# Swapping residues in a minibinder against a pteridine diphosphokinase

The target is 2-amino-4-hydroxy-6-hydroxymethyldihydropteridine diphosphokinase from Chloroflexota.

Target sequence: MARAFIALGSNIAPERALPEAVRRLAKVCRVLAVSPVYETAPVGKTDQPNFLNAAALIETDLPAADLKAQLQVIERELDRVRTTDKNAPRTIDLDIALYDEAVFDLGARHIPDPDLLRYSHIAAPLADLAPDLRHPETGQTLAEIARSLPDVGLRVREDVKLGYESRK

Starting binder: SERERILARVRELEEQLFRLTGMDSPEAVEALFSQYNPGPGTVLLGDGDPEEKEAVAREMRELYRRLRQ

Here is the predicted structure of the unmutated complex.
């Protein structure tokens, strides 16, 4: 069994995409916990929709490569509503941010995800899940990393529920 | 003693949360909280009532904080 942290991001119908992504993720692994959902403006230009970002802590028997393949399947399934414009933004991005305490390359990607050290919209949800966990490369806790990154006006979206069924 | 009472209550909460979440064991719940210390805004998954899960998790976080002091 491995413990992994999955970063989730969406700017296309994200209030539907994030909960649906978590439901699909739960079919291929055990989802232990989900973070609050954060809203951020796109960096730079302001004519794009806002992003919603979150993270999930999972438990899996899958090696990282197989887990990545399953995340890609979910991304493609959620993109099925994409019509004729193959340049349209993706409905959902799912990335392995951390996989146990391991440090390795998975194809062209590095794990831990370098964006964890660069962007508060990646770091903040992860720090909510595991504030005291130390990054295996830097030795900083996830809470320390999140505090060190620029304040970009992250806002918690309490109206977006991950891992809940609708009540009534 | 107070510490023994806190530990007994923590074990009760771990049992409750294990049933509410469907994790593999109460020890799996203990490991989650001792290793990661999930924050107040996080949600534990499973089929149990969300409000019960949140209440148990909130109390367990508080008791763990007291044990570390």
């Amino acid at each position: 069994m491995a413990r992994a942290f999955i970063a989730l991001g969406s700017n296309i119908a994200p209030e539907r995409a994030l909960p649906e992504a978590v439901r699909r993720l739960a079919k291929v692994c055990r989802v232990l916990a989900v973070s609050p959902v954060y809203e951020t403006a796109p960096v730079g230009k302001t004519d794009q929709p806002n992003f919603l970002n979150a993270a999930a802590l999972i438990e899996t028997d899958l090696p990282a490569a197989d887990l990545k393949a399953q995340l890609q399947v979910i991304e493609r399934e959620l993109d099925r509503v994409r019509t004729t414009d193959k340049n349209a933004p993706r409905t959902i991005d799912l990335d392995i941010a951390l996989y146990d305490e391991a440090v390795f390359d998975l194809g062209a990607r590095h794990i831990p995800d370098p964006d964890l050290l660069r962007y508060s919209h990646i770091a903040a949800p992860l720090a909510d899940l595991a504030p005291d966990l130390r990054h295996p490369e830097t030795g900083q806790t996830l809470a320390e990393i999140a505090r060190s990154l620029p304040d970009v006006g992250l806002r918690v979206r309490e109206d977006v529920k991950l891992g809940y069924e609708s009540r009534k | 003693s107070e510490r023994e009472r806190i530990l007994a209550r923590v074990r009760e909460l771990e049992e409750q949360l294990f049933r509410l979440t469907g994790m593999d064991s109460p020890e799996a719940v203990e490991a989650l909280f001792s290793q990661y210390n999930p924050g107040p805004g996080t949600v534990l998954l499973g089929d149990g009532d969300p409000e019960e899960k949140e209440a148990v998790a909130r109390e367990m976080r508080e008791l763990y904080r007291r044990l570390r002091q």

All structures and binding changes described here come from computation, and none has been measured.

Mutant 1. Y36V+N37T alters two neighbors in the starting binder, our first baseline. Y36, in helix 2, rests against the target's R3, F5, L57, A130 and L133, while loop residue N37 hydrogen-bonds to the target's D132. Predicted binding is much weaker. Valine reaches only the target's F5 and A130, and threonine loses the hydrogen bond. Both side chains may be too short, but their effects cannot be separated here.

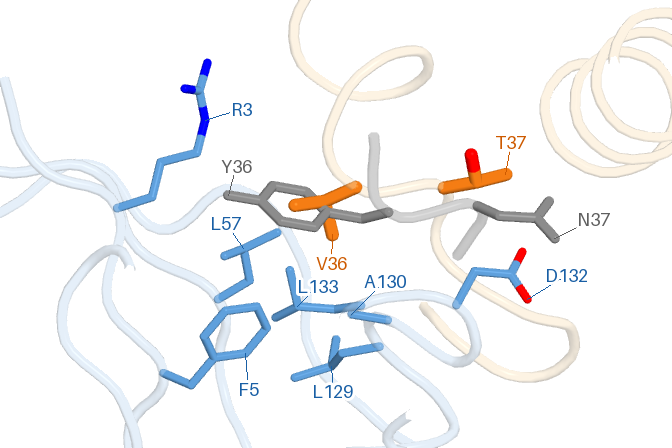
Y36V+N37T near target F5, A130 and D132, with old side chains gray, new ones orange and target residues blue. In every panel, a dashed line is a polar contact in that particular model; a bond that most other predictions lack is treated as absent in the text.

Mutant 2. Y36R puts a long, positively charged side chain where tyrosine covers that mostly nonpolar patch. This is expected to hurt badly. The model finds no reliable binding arrangement. Arginine probably suits neither the greasy surface nor the positive charge of the target's R3.

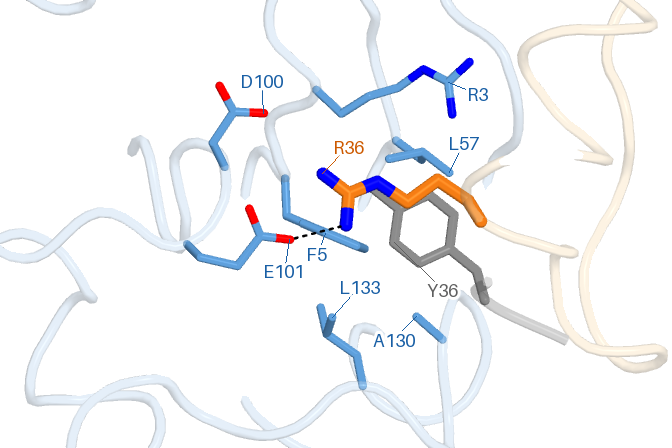
Y36R with target R3, F5, L57 and L133.

Mutant 3. P38R+E51D replaces a loop proline that grazes the target's D128 and L129, and a helix 3 glutamate with no lasting contact. Predicted affinity falls sharply. The arginine only skims the target. Binder Y36 and N37 gain contacts, while binder V43 stops packing against the target's V34. These shifts do not clearly explain the drop, though proline may have helped shape the loop.

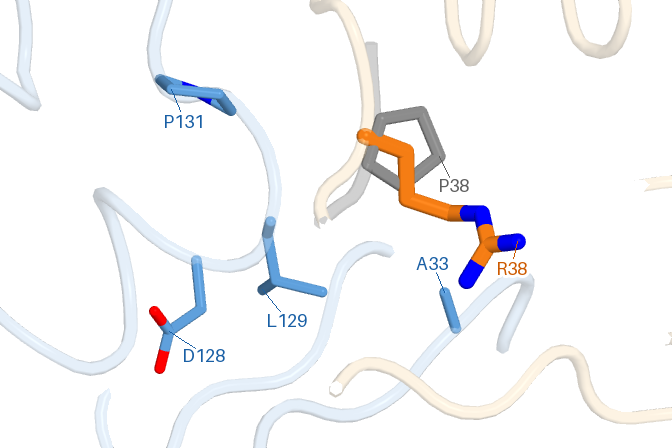
P38R with target A33, D128, L129 and P131.

Mutant 4. Y36D exchanges the ring lying on the target's F5, L57 and L133 for a short acid. The predicted effect is strongly negative, and the binder has no dependable placement. A carboxylate is costly to strip of water and would cover little of this patch. With both charges faring poorly, the site appears to favor an uncharged side chain.

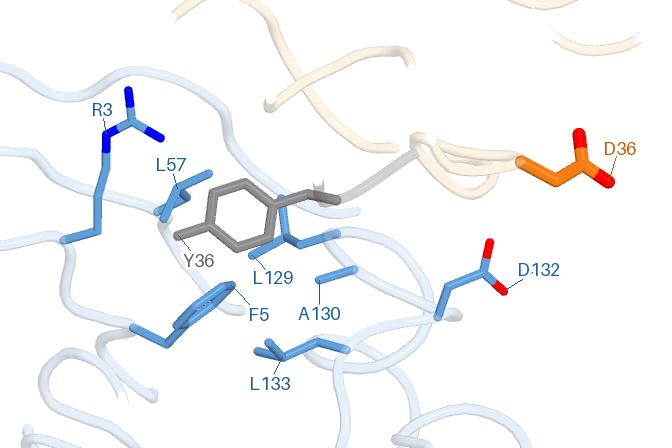
Y36D, overlaid on the baseline pose, with target R3, F5, L57 and L133.

Mutant 5. M23P+E51R changes a loop methionine that brushes the target's R30 and L32, along with the binder's noncontacting E51. The mutant is expected to be a weaker binder. Neither new residue holds a contact. Proline could constrain the loop, or the charge reversal could disturb helix 3, but the contacts leave the cause open.

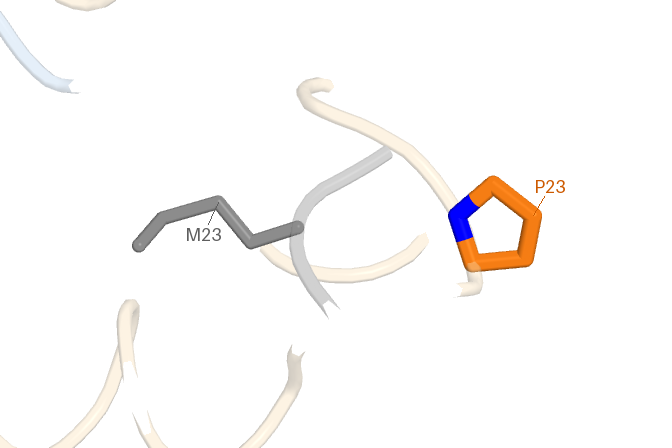
M23P, with the old binder overlaid on the new pose and no target residue close enough to draw.

Mutant 6. G39S adds a small side chain to a loop glycine whose backbone hydrogen-bonds to that of the target's D128. Predicted binding is stronger. Serine keeps that bond, adds another to the D128 backbone and packs against the same residue. Its hydroxyl likely secures the loop, outweighing the loss of packing between binder V43 and target V34. This mutant becomes the baseline.

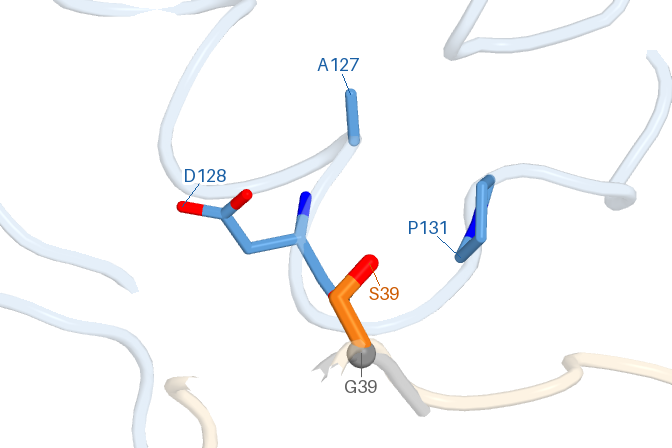
G39S with target A127, D128 and P131.

Mutant 7. G22D+T42V changes two loop residues: G22 makes a backbone hydrogen bond to the target's R30, and T42 sits against the target's D128 and L129. Predicted affinity rises. The contacts stay the same, so any explanation is tentative. Valine has threonine's shape without its hydroxyl, which may suit the target's L129, and aspartate brings negative charge near the target's R30. Both swaps join the baseline, and neither can claim the gain alone.

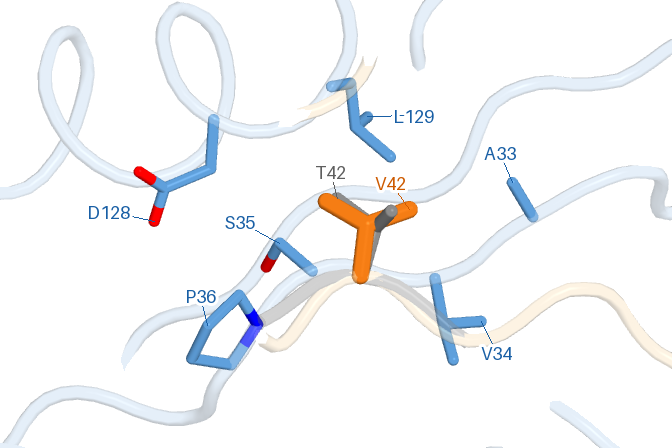
T42V with target A33, V34, D128 and L129.

Mutant 8. D22N+V42D removes the charge from the residue bonded to the target's R30 and puts one in place of the valine on the target's D128 and L129. The pair is expected to hurt severely. No convincing complex emerges. Repulsion between the new aspartate and the target's D128 is plausible, although D22N may contribute.

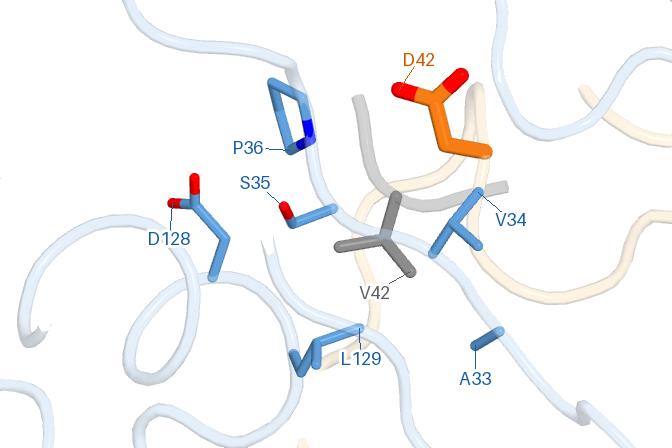
V42D, overlaid on the baseline pose, with target V34, D128 and L129.

Mutant 9. V42E+D47G replaces the same valine and a loop aspartate that lightly touches the target's S166 and K168. Predicted binding is far weaker, with the binder's placement again uncertain. Glutamate would also crowd an acid against the target's D128, and glycine might loosen the loop.

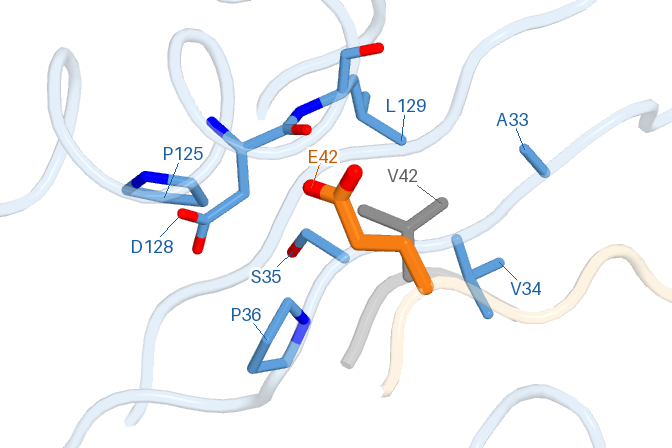
V42E, overlaid on the baseline pose, with target P125, D128 and L129.

Mutant 10. Y36V+D47P swaps that lightly touching aspartate and the tyrosine on the nonpolar patch, which now also shares a backbone hydrogen bond with the target's D132. The predicted effect is negative. Valine retains only the target's A130, while proline brushes the same residues as aspartate did. The lost ring is the likelier cause.

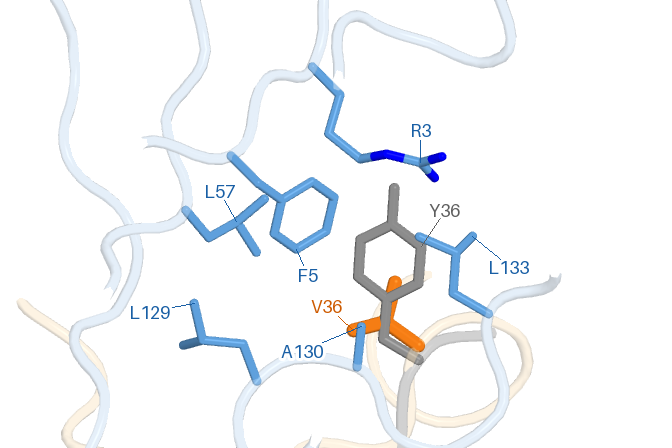
Y36V with target F5, L57, A130 and L133.

Mutant 11. L45V shortens a loop leucine that lies on the target's V31 and V34 and pairs its backbone with the target's L32. Predicted affinity is essentially unchanged. Valine keeps the backbone bond and packs against the target's V31, L32, A33 and G163. Elsewhere, binder D22 and V43 gain packing, and binder Y36 loses its backbone bond. This site seems to accept a smaller nonpolar group, but the baseline keeps leucine.

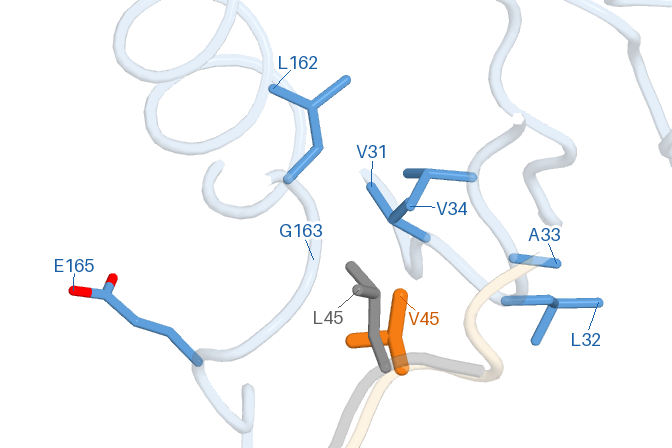
L45V with target V31, L32, A33 and G163.

Mutant 12. Y36V now appears alone, removing the ring that spans the target's R3, F5, L57, A130 and L133. This is expected to hurt. Valine again touches only the target's A130, and the backbone bond to its D132 disappears. This swap is thus enough to account for the drop in mutant 10, and it suggests that a nonpolar residue here also needs reach.

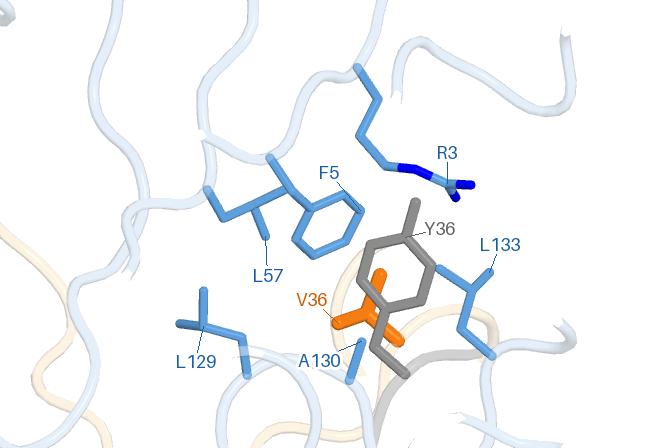
Y36V with target R3, F5, L57 and A130.

Mutant 13. G46Q gives a side chain to a loop glycine that has no persistent target contact. Predicted affinity drops steeply. Glutamine just grazes the target's Y164. The target's D132 gains a salt bridge with binder R68 but loses its backbone bond with binder Y36. Glycine may allow a backbone turn that glutamine adopts poorly, which would make it important without touching the target.

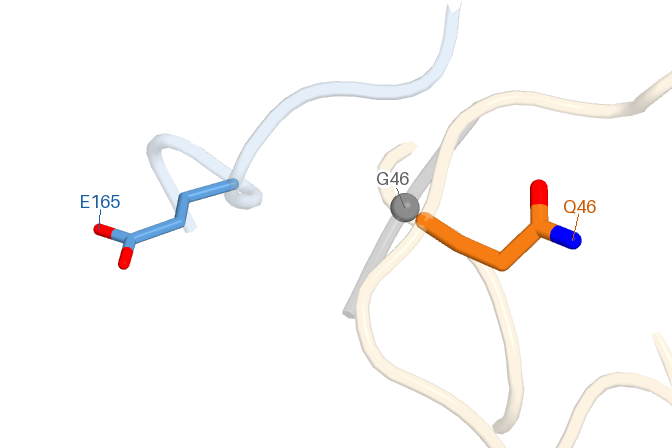
G46Q with target E165.

Mutant 14. Y36M+V42N replaces both the tyrosine on the nonpolar patch and the valine on the target's D128 and L129. The result is expected to be a much weaker binder, and the model cannot place it with confidence. Flexible methionine may be a poor substitute for a flat ring, and polar asparagine a poor partner for the target's L129. Either could be responsible.

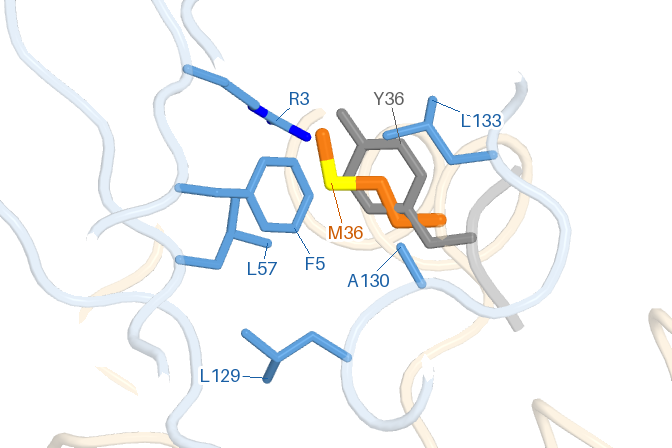
Y36M with target F5, L57, A130 and L133.

Mutant 15. V42L enlarges the side chain on the target's D128 and L129 while keeping it nonpolar. The predicted effect is strongly negative. Leucine contacts the target's A33 and L129 but leaves D128, and binder S39 loses its extra bond to the target's D128 backbone. Binder V43 regains packing on the target's V34, to little avail. Leucine is probably too bulky for the loop to sit as before.

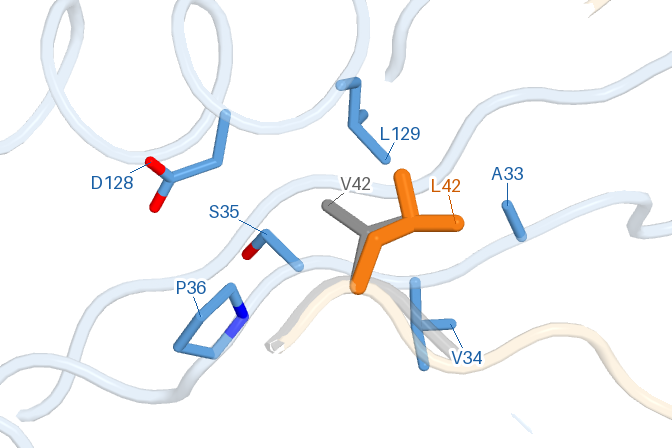
V42L with target A33, D128 and L129.

Mutant 16. D24E+V42A shrinks that valine and lengthens a loop aspartate, which forms a salt bridge with the target's R30 and lies near the like-charged target E59. Predicted binding is about the same. The salt bridge goes, alanine touches only the target's L129, and binder S39 again loses its extra bond. That bond alone therefore seems unlikely to explain mutant 15. Unless the swaps offset each other, position 42 tolerates too little bulk better than too much. Neither swap is kept.

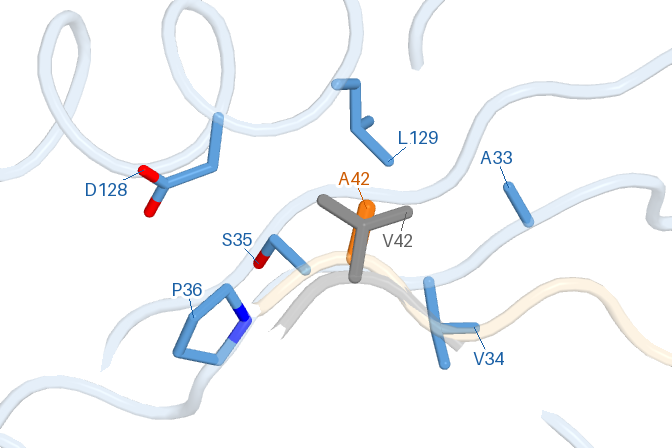
V42A with target A33, D128 and L129.

Mutant 17. F18Y+E30R changes the binder's F18 in helix 1 and E30 in helix 2, neither of which makes steady contact with the target. The pair is expected to help. The new residues also stay off the target, so direct contacts do not explain the gain. A steadier binder fold or a more favorable overall charge is possible. Both swaps are carried into the baseline.

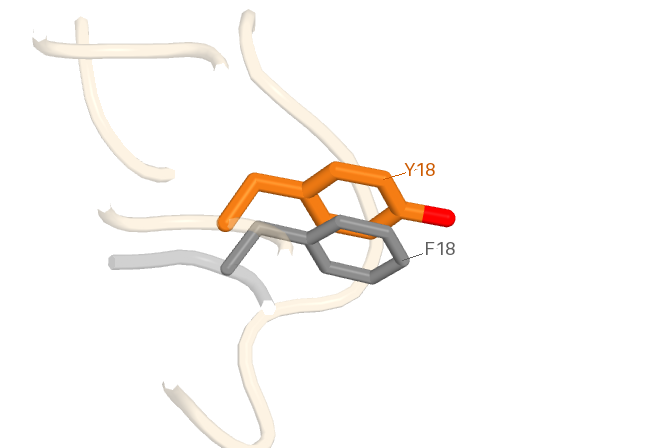
F18Y, with no target residue close enough to draw.

Mutant 18. L45M replaces the leucine, now packed against the target's V31, L32, V34 and G163, with an unbranched side chain. Predicted affinity holds level. Methionine keeps the same partners and the backbone bond to the target's L32, suggesting that exact shape matters little here. The baseline stays as it is.

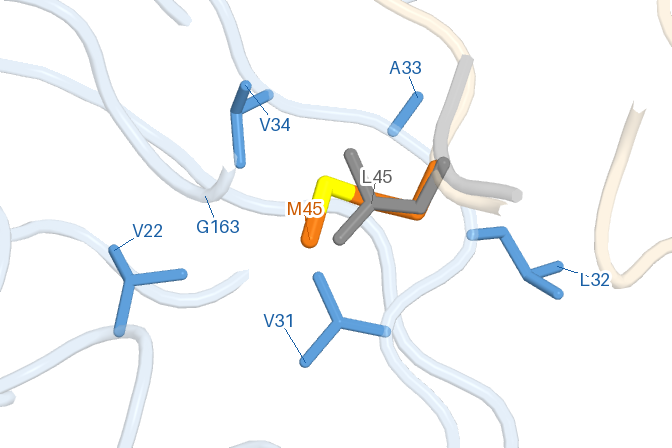
L45M with target V31, L32, V34 and G163.

Mutant 19. L45F+D47E puts a ring in place of that leucine and lengthens the aspartate, which now brushes the target's R167. The predicted effect is neutral. Phenylalanine preserves leucine's contacts and also reaches the target's V22, while glutamate has no stable partner. The site appears roomy, yet the added contact brings no net gain in this pair, and neither swap is adopted.

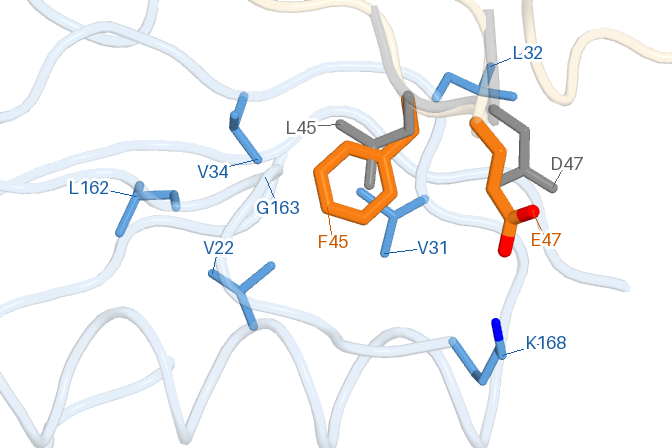
L45F+D47E with target V22, V31, V34 and K168.

The best design is mutant 17, which carries F18Y+G22D+E30R+G39S+T42V. It has a confidently modelled interface and is predicted to bind much more strongly than the starting binder.

Final binder: SERERILARVRELEEQLYRLTDMDSPEAVRALFSQYNPSPGVVLLGDGDPEEKEAVAREMRELYRRLRQ

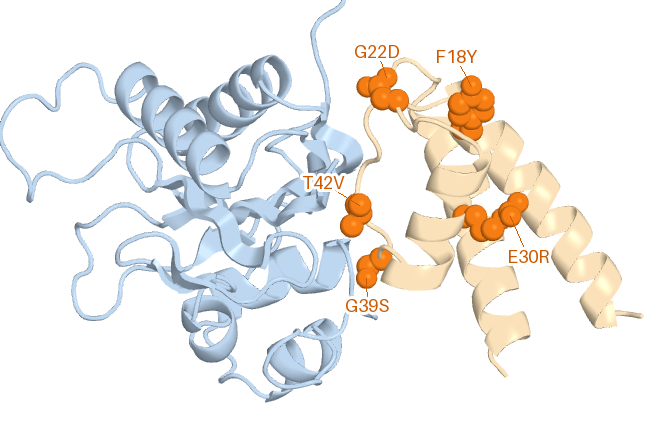
The final complex, with the target pale blue, the binder pale orange and side chains that differ from the start as orange spheres.

The predictions favor a binder that covers the target's F5, L57, A130 and L133 with tyrosine at position 36. Every mutant with a smaller, charged or flexible residue there has weaker predicted binding, though other rings are untested. Beside it, binder N37 hydrogen-bonds to the target's D132, and serine is preferred over glycine at position 39 for gripping the target's D128 backbone. Position 42, against the target's D128 and L129, appears to need a compact side chain such as valine. Leucine is disfavored, as are the combinations that put an acid or asparagine there.

Binder V43 and L45 pair their backbones with the target's V34 and L32, and position 45 accepts nonpolar side chains from valine to phenylalanine. At the edges, binder P50 rests on the target's Y164, and binder D22 and D24 engage the target's R30, although the salt bridge may be dispensable. The predictions also favor keeping the binder's G46 and, less certainly, P38, and retaining its Y18 and R30 together even though neither holds a target contact.